Side-chain swaps in a nanobody designed against a NUDIX domain protein

The target is a NUDIX domain-containing protein from Corynebacterium ammoniagenes: MKHRIVLAVIVRDDRVLLGHRAPTRAWYANCWDVIGGHIELGESSERALVRECHEELGITVQRYQPVPVTLSDAEIEPSAFPVTQWEGEIRNMAPEEHDALRWFGPEDLGQLHLADPVYVDWLQGLLKHFQG

The starting nanobody is: DVQLVESGGGSVQAGGSLRLSCAASGRTSSINVMAWFRQAPGKEREFVVAIDLDNGRTSYADSVKGRFTISVDNAKDTVYLQMNSLKPEDTAVYYCAAQVYDPDLDALLFYWGLGTQVTVSS

Predicted structure:
């Protein structure tokens, strides 16, 4: 059975919020990643989006939509949601998962050590879409 | 920048209580979240509790819910951790952490204290 995950693509202007995975994480430590987590049994991908954003960032998402993505690991079944409107101020409420949160523009993404290299083109495309 | 100094650690018997303090100094008006972490010998540092300084929202690790309470001095840069019903598995070095927004990096970063030892005997 594939690992079901949700990806929250938090967009502000032409930047995306990424989390730096803490060096203590078992997998993909010390790289930049899209905010997200596992979808629990019996949980819809939208409920997982709301829960993960609330737990990790302290926000209540208000405007989001599903978009397609295929990750490099075929055992992962992602459900991705650009988020363009939320209530509350973003805070790092799960510092054991990410030791930093940072906003990146599209020109910065190709220089990062990302948890999945497909993210560079994918996030650049998403950021371009929300400009216009 | 931000400096954090923990105090109040010590030794206590199981079932007892301790109160930790963390005093922040420096650019404390930039702090958005205060948190406590702990690290037992040979284990990874684990999250204990965080508090959002603007709205008072808290988030507790399951292992400490109902036993630990975070509070903050409203006019000051001091956070407290009241630890009740202590268990031997609570033995660890307890670290204070403060989240600051860095506008030059457009990033939320944590500053860490040096820690204070808590030892709970059976």
């Amino acid at each position: 059975m594939k690992h079901r995950i949700v990806l929250a693509v938090i967009v502000r202007d032409d930047r995306v919020l990424l989390g730096h995975r803490a060096p203590t994480r078992a997998w993909y430590a010390n790289c930049w990643d899209v905010i997200g987590g596992h979808i629990e049994l019996g949980e819809s991908s939208e409920r997982a989006l709301v829960r993960e954003c609330h737990e990790e960032l302290g926000i209540t998402v208000q405007r989001y939509q599903p978009v397609p993505v295929t990750l490099s690991d075929a055992e992962i079944e992602p459900s991705a949601f650009p988020v363009t409107q939320w209530e509350g101020e973003i805070r790092n409420m799960a510092p054991e998962e990410h030791d930093a949160l940072r906003w990146f523009g599209p020109e910065d993404l190709g220089q990062l050590h990302l948890a999945d290299p497909v993210y560079v083109d994918w996030l650049q495309g998403l950021l371009k879409h929300f400009q216009g | 920048d931000v400096q954090l100094v923990e105090s109040g650690g010590g030794s206590v018997q199981a079932g007892g209580s301790l109160r930790l303090s963390c005093a922040a100094s420096g650019r404390t008006s930039s702090i958005n979240v205060m948190a406590w972490f702990r690290q037992a010998p040979g284990k990874e540092r684990e999250f204990v509790v965080a508090i959002d300084l603007d709205n008072g929202r808290t988030s507790y690790a399951d292992s400490v819910k109902g036993r630990f309470t975070i509070s903050v001095d409203n006019a000051k840069d001091t956070v407290y951790l009241q630890m009740n019903s202590l268990k031997p598995e609570d033995t660890a070095v307890y670290y204070c952490a403060a989240q600051v927004y860095d506008p030059d990096l457009d990033a939320l970063l944590f500053y860490w204290g040096l820690g204070t030892q808590v030892t709970v005997s059976s």

The site centers on the target's Glu89 to Trp103, a loop running into a strand, with Arg12, Arg15, Thr24 and His54 nearby. Both chains are numbered sequentially, without antibody conventions. Every structure and effect here is predicted, and none is measured.

Consider asparagine in place of the binder's Phe110, which rests against target Asn92 and Pro95. This swap tends to worsen predicted binding. Asparagine hydrogen-bonds to the target backbone at His98 and Asp99, but binder Phe47 loses target Pro95 and Glu96, which may outweigh the gain.

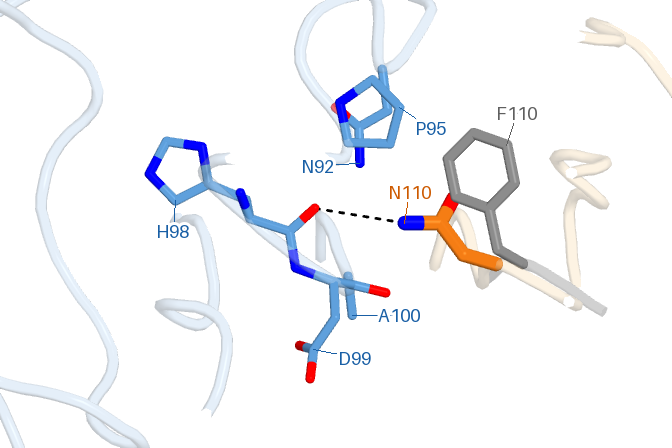
Asparagine in place of Phe110 near target Asn92, Pro95 and Asp99, with the old side chain gray, the new orange and the target blue. The close-ups each come from a single predicted structure, whose polar contacts are dashed; only those that persist from model to model count as bonds in the text.

The next mutant has proline in place of binder Asp106, which forms salt bridges with target Arg12 and Arg15 and a backbone hydrogen bond with Trp103. It is predicted to bind far worse than the best design so far. No reliable pose emerges, plausibly because proline lacks both the charge and a backbone NH.

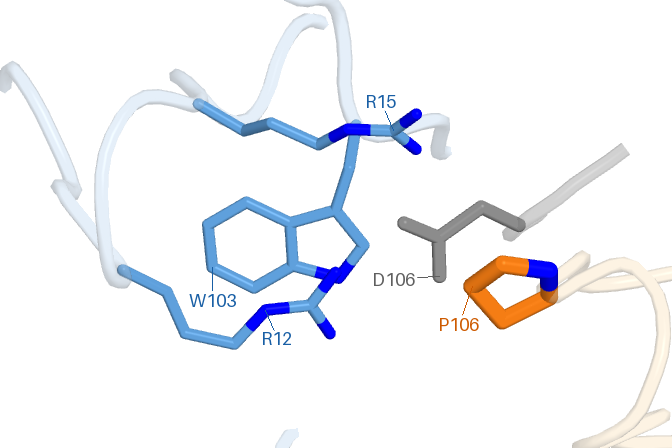
Proline in place of Asp106, overlaid on the earlier pose, with target Arg12, Arg15 and Trp103.

Binder Leu108 packs against target Ile90, Arg91 and Leu101, and pairs its backbone with Leu101. The predicted effect of threonine in its place is strongly detrimental. The complex is left uncertain; a short, polar side chain probably suits this greasy patch poorly.

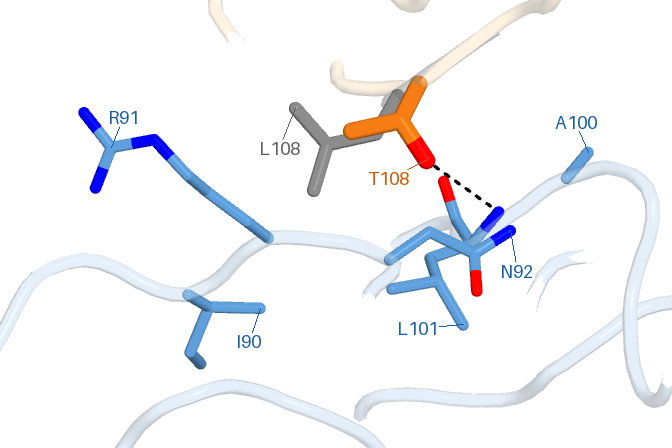
Threonine in place of Leu108, with target Ile90, Arg91 and Leu101.

Consider isoleucine in place of the same leucine, which tends to worsen modelled binding greatly. Again no dependable pose results. Hydrophobicity alone is evidently insufficient, and branching next to the backbone, shared with threonine, may be the obstacle.

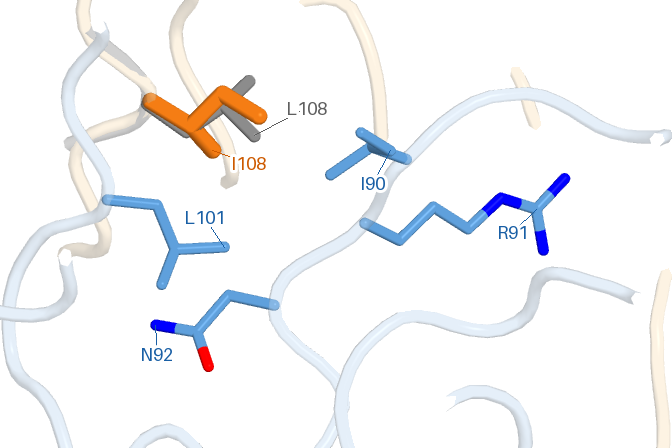
Isoleucine in place of Leu108, with target Ile90, Arg91 and Leu101.

Binder Gln99 lies against target Arg91 and Asn92 and hydrogen-bonds to the Asn92 backbone. With threonine in its place, the mutant is predicted to be a far worse binder. Its placement is unresolved, perhaps because threonine cannot reach as far as the glutamine amide.

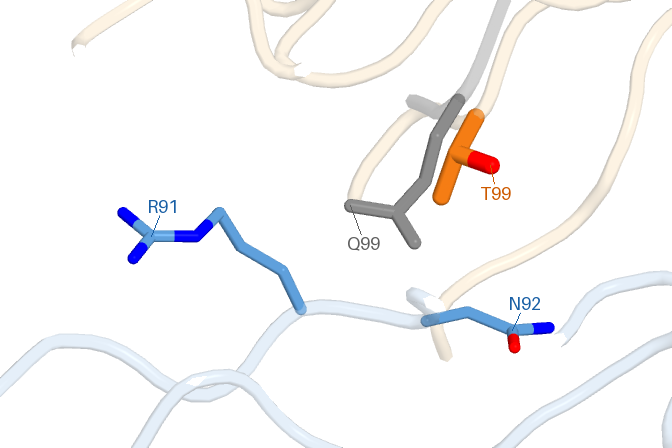
Threonine in place of Gln99, with target Arg91 and Asn92.

One mutant combines alanine in place of binder Asn32, which contacts target Arg91, with threonine in place of binder Asp52, which forms a salt bridge to it. The computed effect is strongly detrimental. There is no trustworthy pose, and neither swap can be singled out.

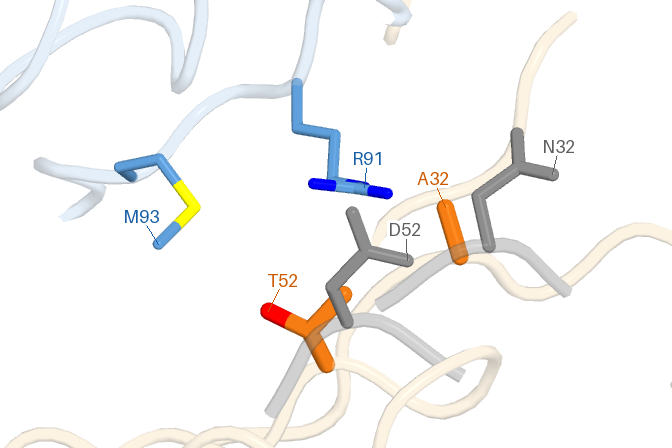
Alanine in place of Asn32 and threonine in place of Asp52, with target Arg91 and Met93.

Consider glycine in place of binder Ser59, which grazes target Met93, together with asparagine in place of Asp106, the partner of target Arg12 and Arg15. The pair tends to worsen predicted binding. Asparagine keeps the backbone bond and packing with target Trp103 but loses both salt bridges. That is the likelier cause, although glycine, which makes no steady contact, may contribute.

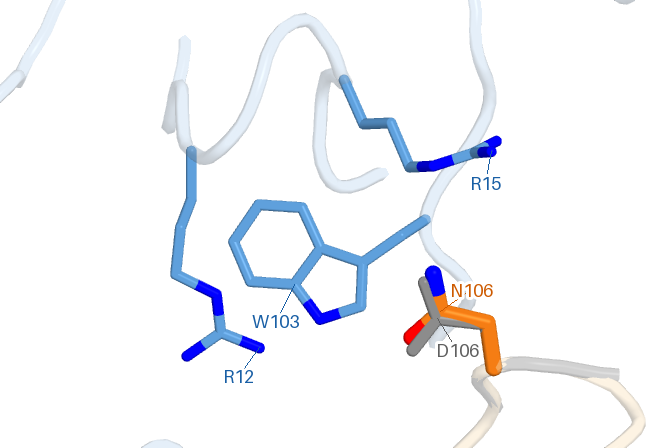
Asparagine in place of Asp106, with target Arg12, Arg15 and Trp103.

Binder Ala107 sits against target Arg102. The mutant with glutamate in its place is predicted to bind far worse. Glutamate gains a salt bridge to Arg102, but binder Leu105 loses its hold on that arginine and Leu108 leaves target Arg91. The longer side chain seems to unsettle its CDR3 neighbors.

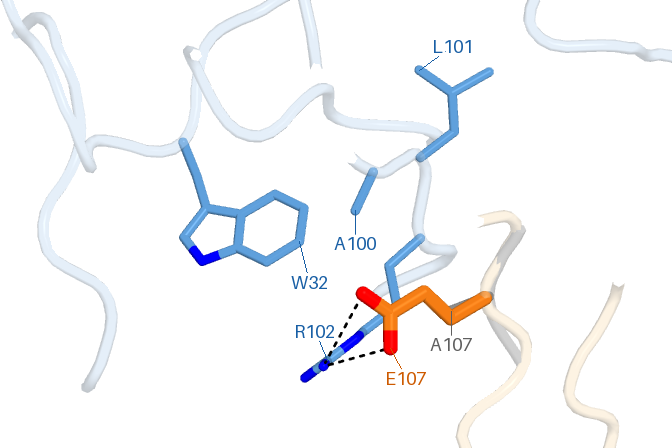
Glutamate in place of Ala107, with target Ala100 and Arg102.

Binder Arg57 packs against and hydrogen-bonds to target His54. The predicted effect of asparagine in its place is about neutral. Asparagine only brushes target Met93, so the histidine contact appears dispensable. Arg57 is retained.

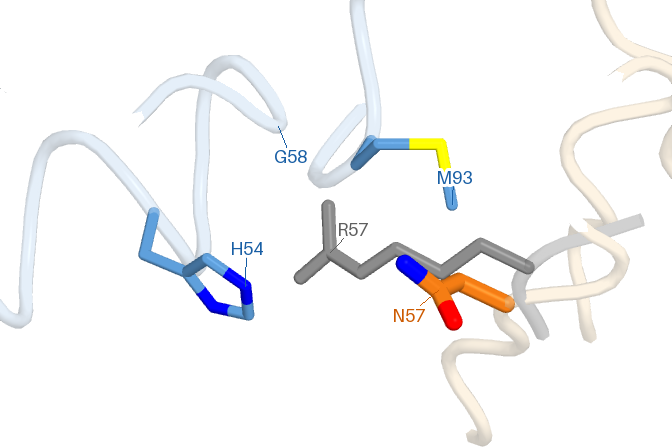
Asparagine in place of Arg57, with target His54 and Met93.

Consider asparagine in place of binder Asp52, a salt-bridge partner of target Arg91. This swap tends to improve predicted binding and is carried forward. Asn52 packs against target Met93. Binder Asp54 already pairs with Arg91, so a second acid may be worth less than a neutral group beside the methionine.

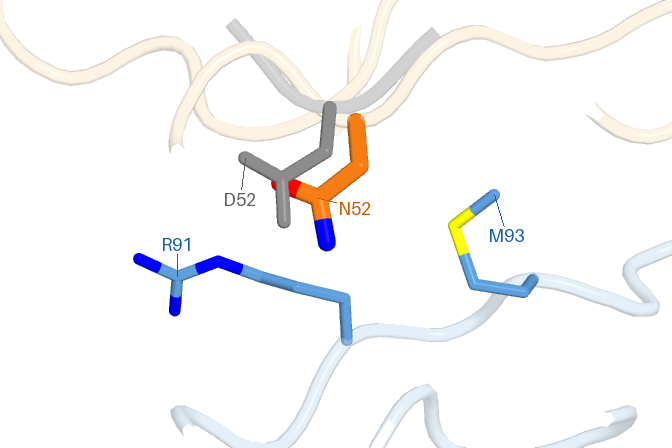
Asparagine in place of Asp52, with target Arg91 and Met93.

Binder Asn32 now both packs against and hydrogen-bonds to target Arg91. With glycine in its place, the mutant is a better predicted binder and becomes the best design so far. Glycine hardly meets Arg91, and binder Leu108 also loses that contact. These losses do not explain the gain, though extra room or backbone freedom might.

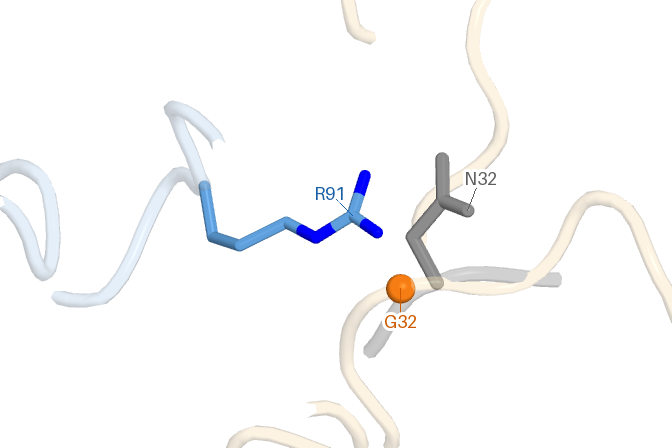
Glycine in place of Asn32, with target Arg91.

The next mutant has phenylalanine in place of binder Leu108, which contacts target Ile90 and Leu101, and proline in place of Phe110, which contacts target Asn92 and Pro95. The predicted effect is favorable, and both swaps are kept. Phe108 preserves leucine's packing and backbone bond, while Pro110 meets target Asp99. Binder Gln99 leaves target Arg91 and the Asn92 backbone, bonding instead to the Asn92 side chain and Asp99 backbone. Binder Glu44 loses target Thr24. The ring may fill the patch better and proline may stiffen CDR3, but their contributions are not separated.

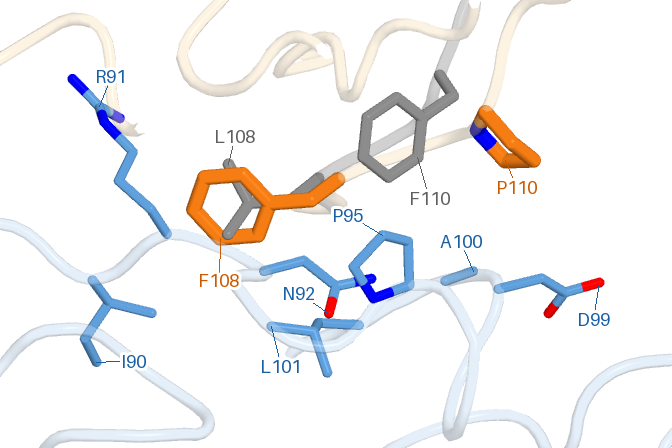
Phenylalanine in place of Leu108 and proline in place of Phe110, with target Ile90, Asn92, Pro95, Asp99 and Leu101.

Consider arginine in place of binder Gly32, which only skims target Arg91. This tends to worsen modelled binding. The new side chain packs against Arg91, bringing two positive charges together, and repulsion is the likely cost.

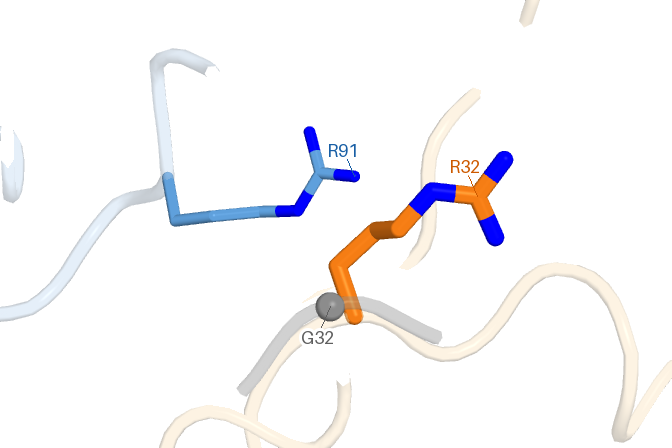
Arginine in place of Gly32, with target Arg91.

Another mutant has methionine in place of binder Ala35, lightly touching target Pro95, and tryptophan in place of binder Asp54, salt-bridged to target Arg91. It is predicted to bind far worse. No convincing pose is found; the lost charge pair or the added bulk at either position could be responsible.

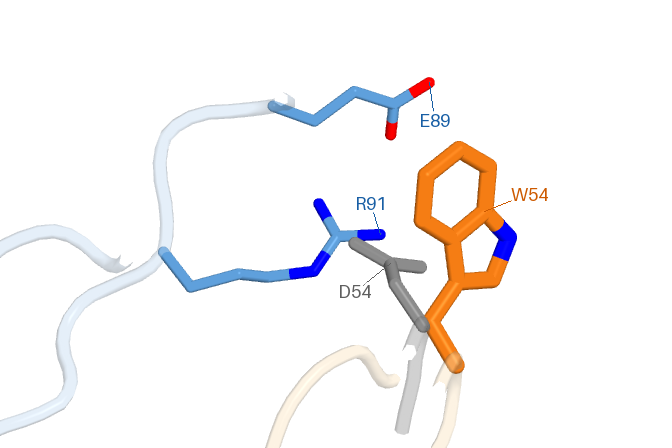
Tryptophan in place of Asp54, with target Glu89 and Arg91.

Binder Leu105 packs against target Arg102 and hydrogen-bonds to it through its own backbone. The computed effect of aspartate in its place is about neutral. The packing goes but the bond survives, suggesting that the side chain matters little. Leu105 is retained.

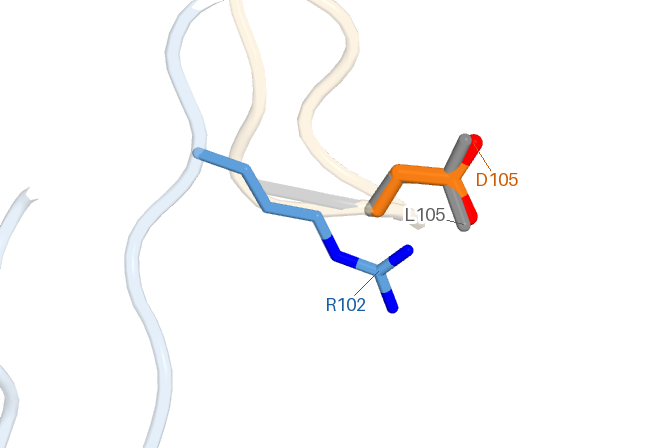
Aspartate in place of Leu105, with target Arg102.

Consider tryptophan in place of binder Asp54, the partner of target Arg91, now with alanine in place of Leu105, beside target Arg102. The pair tends to worsen predicted binding greatly. Tryptophan scarcely reaches Arg91, while alanine keeps the backbone bond. Since position 105 tolerates aspartate and both tryptophan mutants fare badly, losing Asp54 is the probable cause.

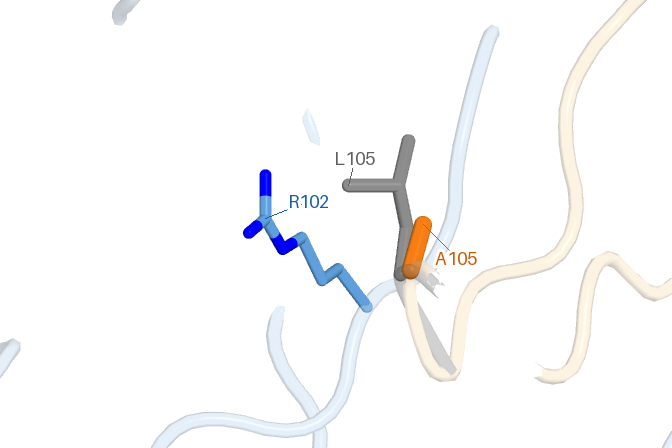
Alanine in place of Leu105, with target Arg102.

A further mutant has serine in place of binder Ala107, against target Arg102, and leucine in place of Phe108, against target Ile90 and Leu101. It is a far worse predicted binder than the best design so far. Both positions keep their contacts and leucine regains target Arg91, but binder Leu105 stops packing on Arg102. These small shifts do not explain so large a drop, and either swap could be responsible.

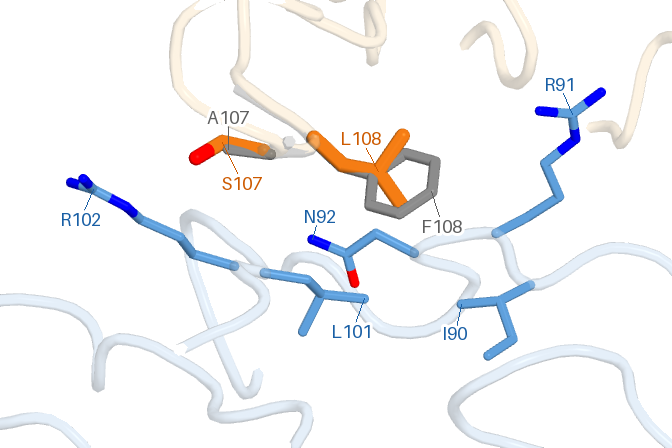
Serine in place of Ala107 and leucine in place of Phe108, with target Ile90, Arg91, Leu101 and Arg102.

The best design overall carries Gly32, Asn52, Phe108 and Pro110. It has a confidently modelled interface and is predicted to bind far better than the starting nanobody: DVQLVESGGGSVQAGGSLRLSCAASGRTSSIGVMAWFRQAPGKEREFVVAINLDNGRTSYADSVKGRFTISVDNAKDTVYLQMNSLKPEDTAVYYCAAQVYDPDLDAFLPYWGLGTQVTVSS

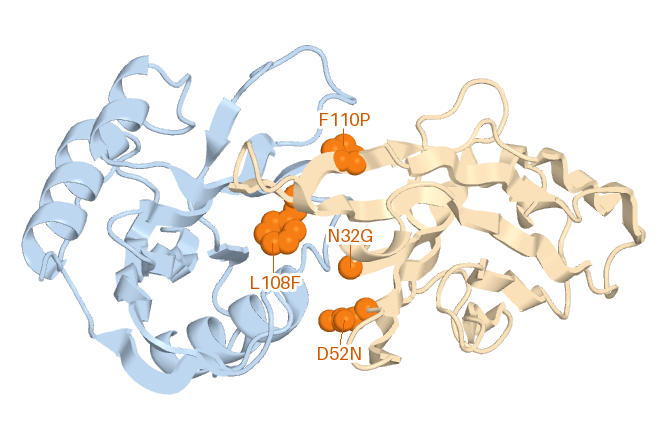
The final complex, with the target pale blue, the binder pale orange and the changed side chains as orange spheres.

The predictions favor a binder whose CDR3 pairs backbone to backbone with target Leu101 and Trp103. Along that loop they favor aspartate at 106 for target Arg12 and Arg15, a small alanine at 107, and phenylalanine at 108 over target Ile90 and Leu101, accompanied by proline at 110. Binder Gln99 supplies a long polar reach to target Asn92, and framework Phe37 and Phe47 cover target Pro95 and Glu96 throughout the gains.

Around target Arg91, the favored arrangement is one acid at binder position 54, neutral asparagine at 52 and glycine at 32. Binder positions 57 and 105 appear more forgiving. The predictions argue against proline or loss of charge at 106, glutamate at 107, threonine or isoleucine at 108, threonine at 99, asparagine at 110, tryptophan at 54 and a positive charge at 32.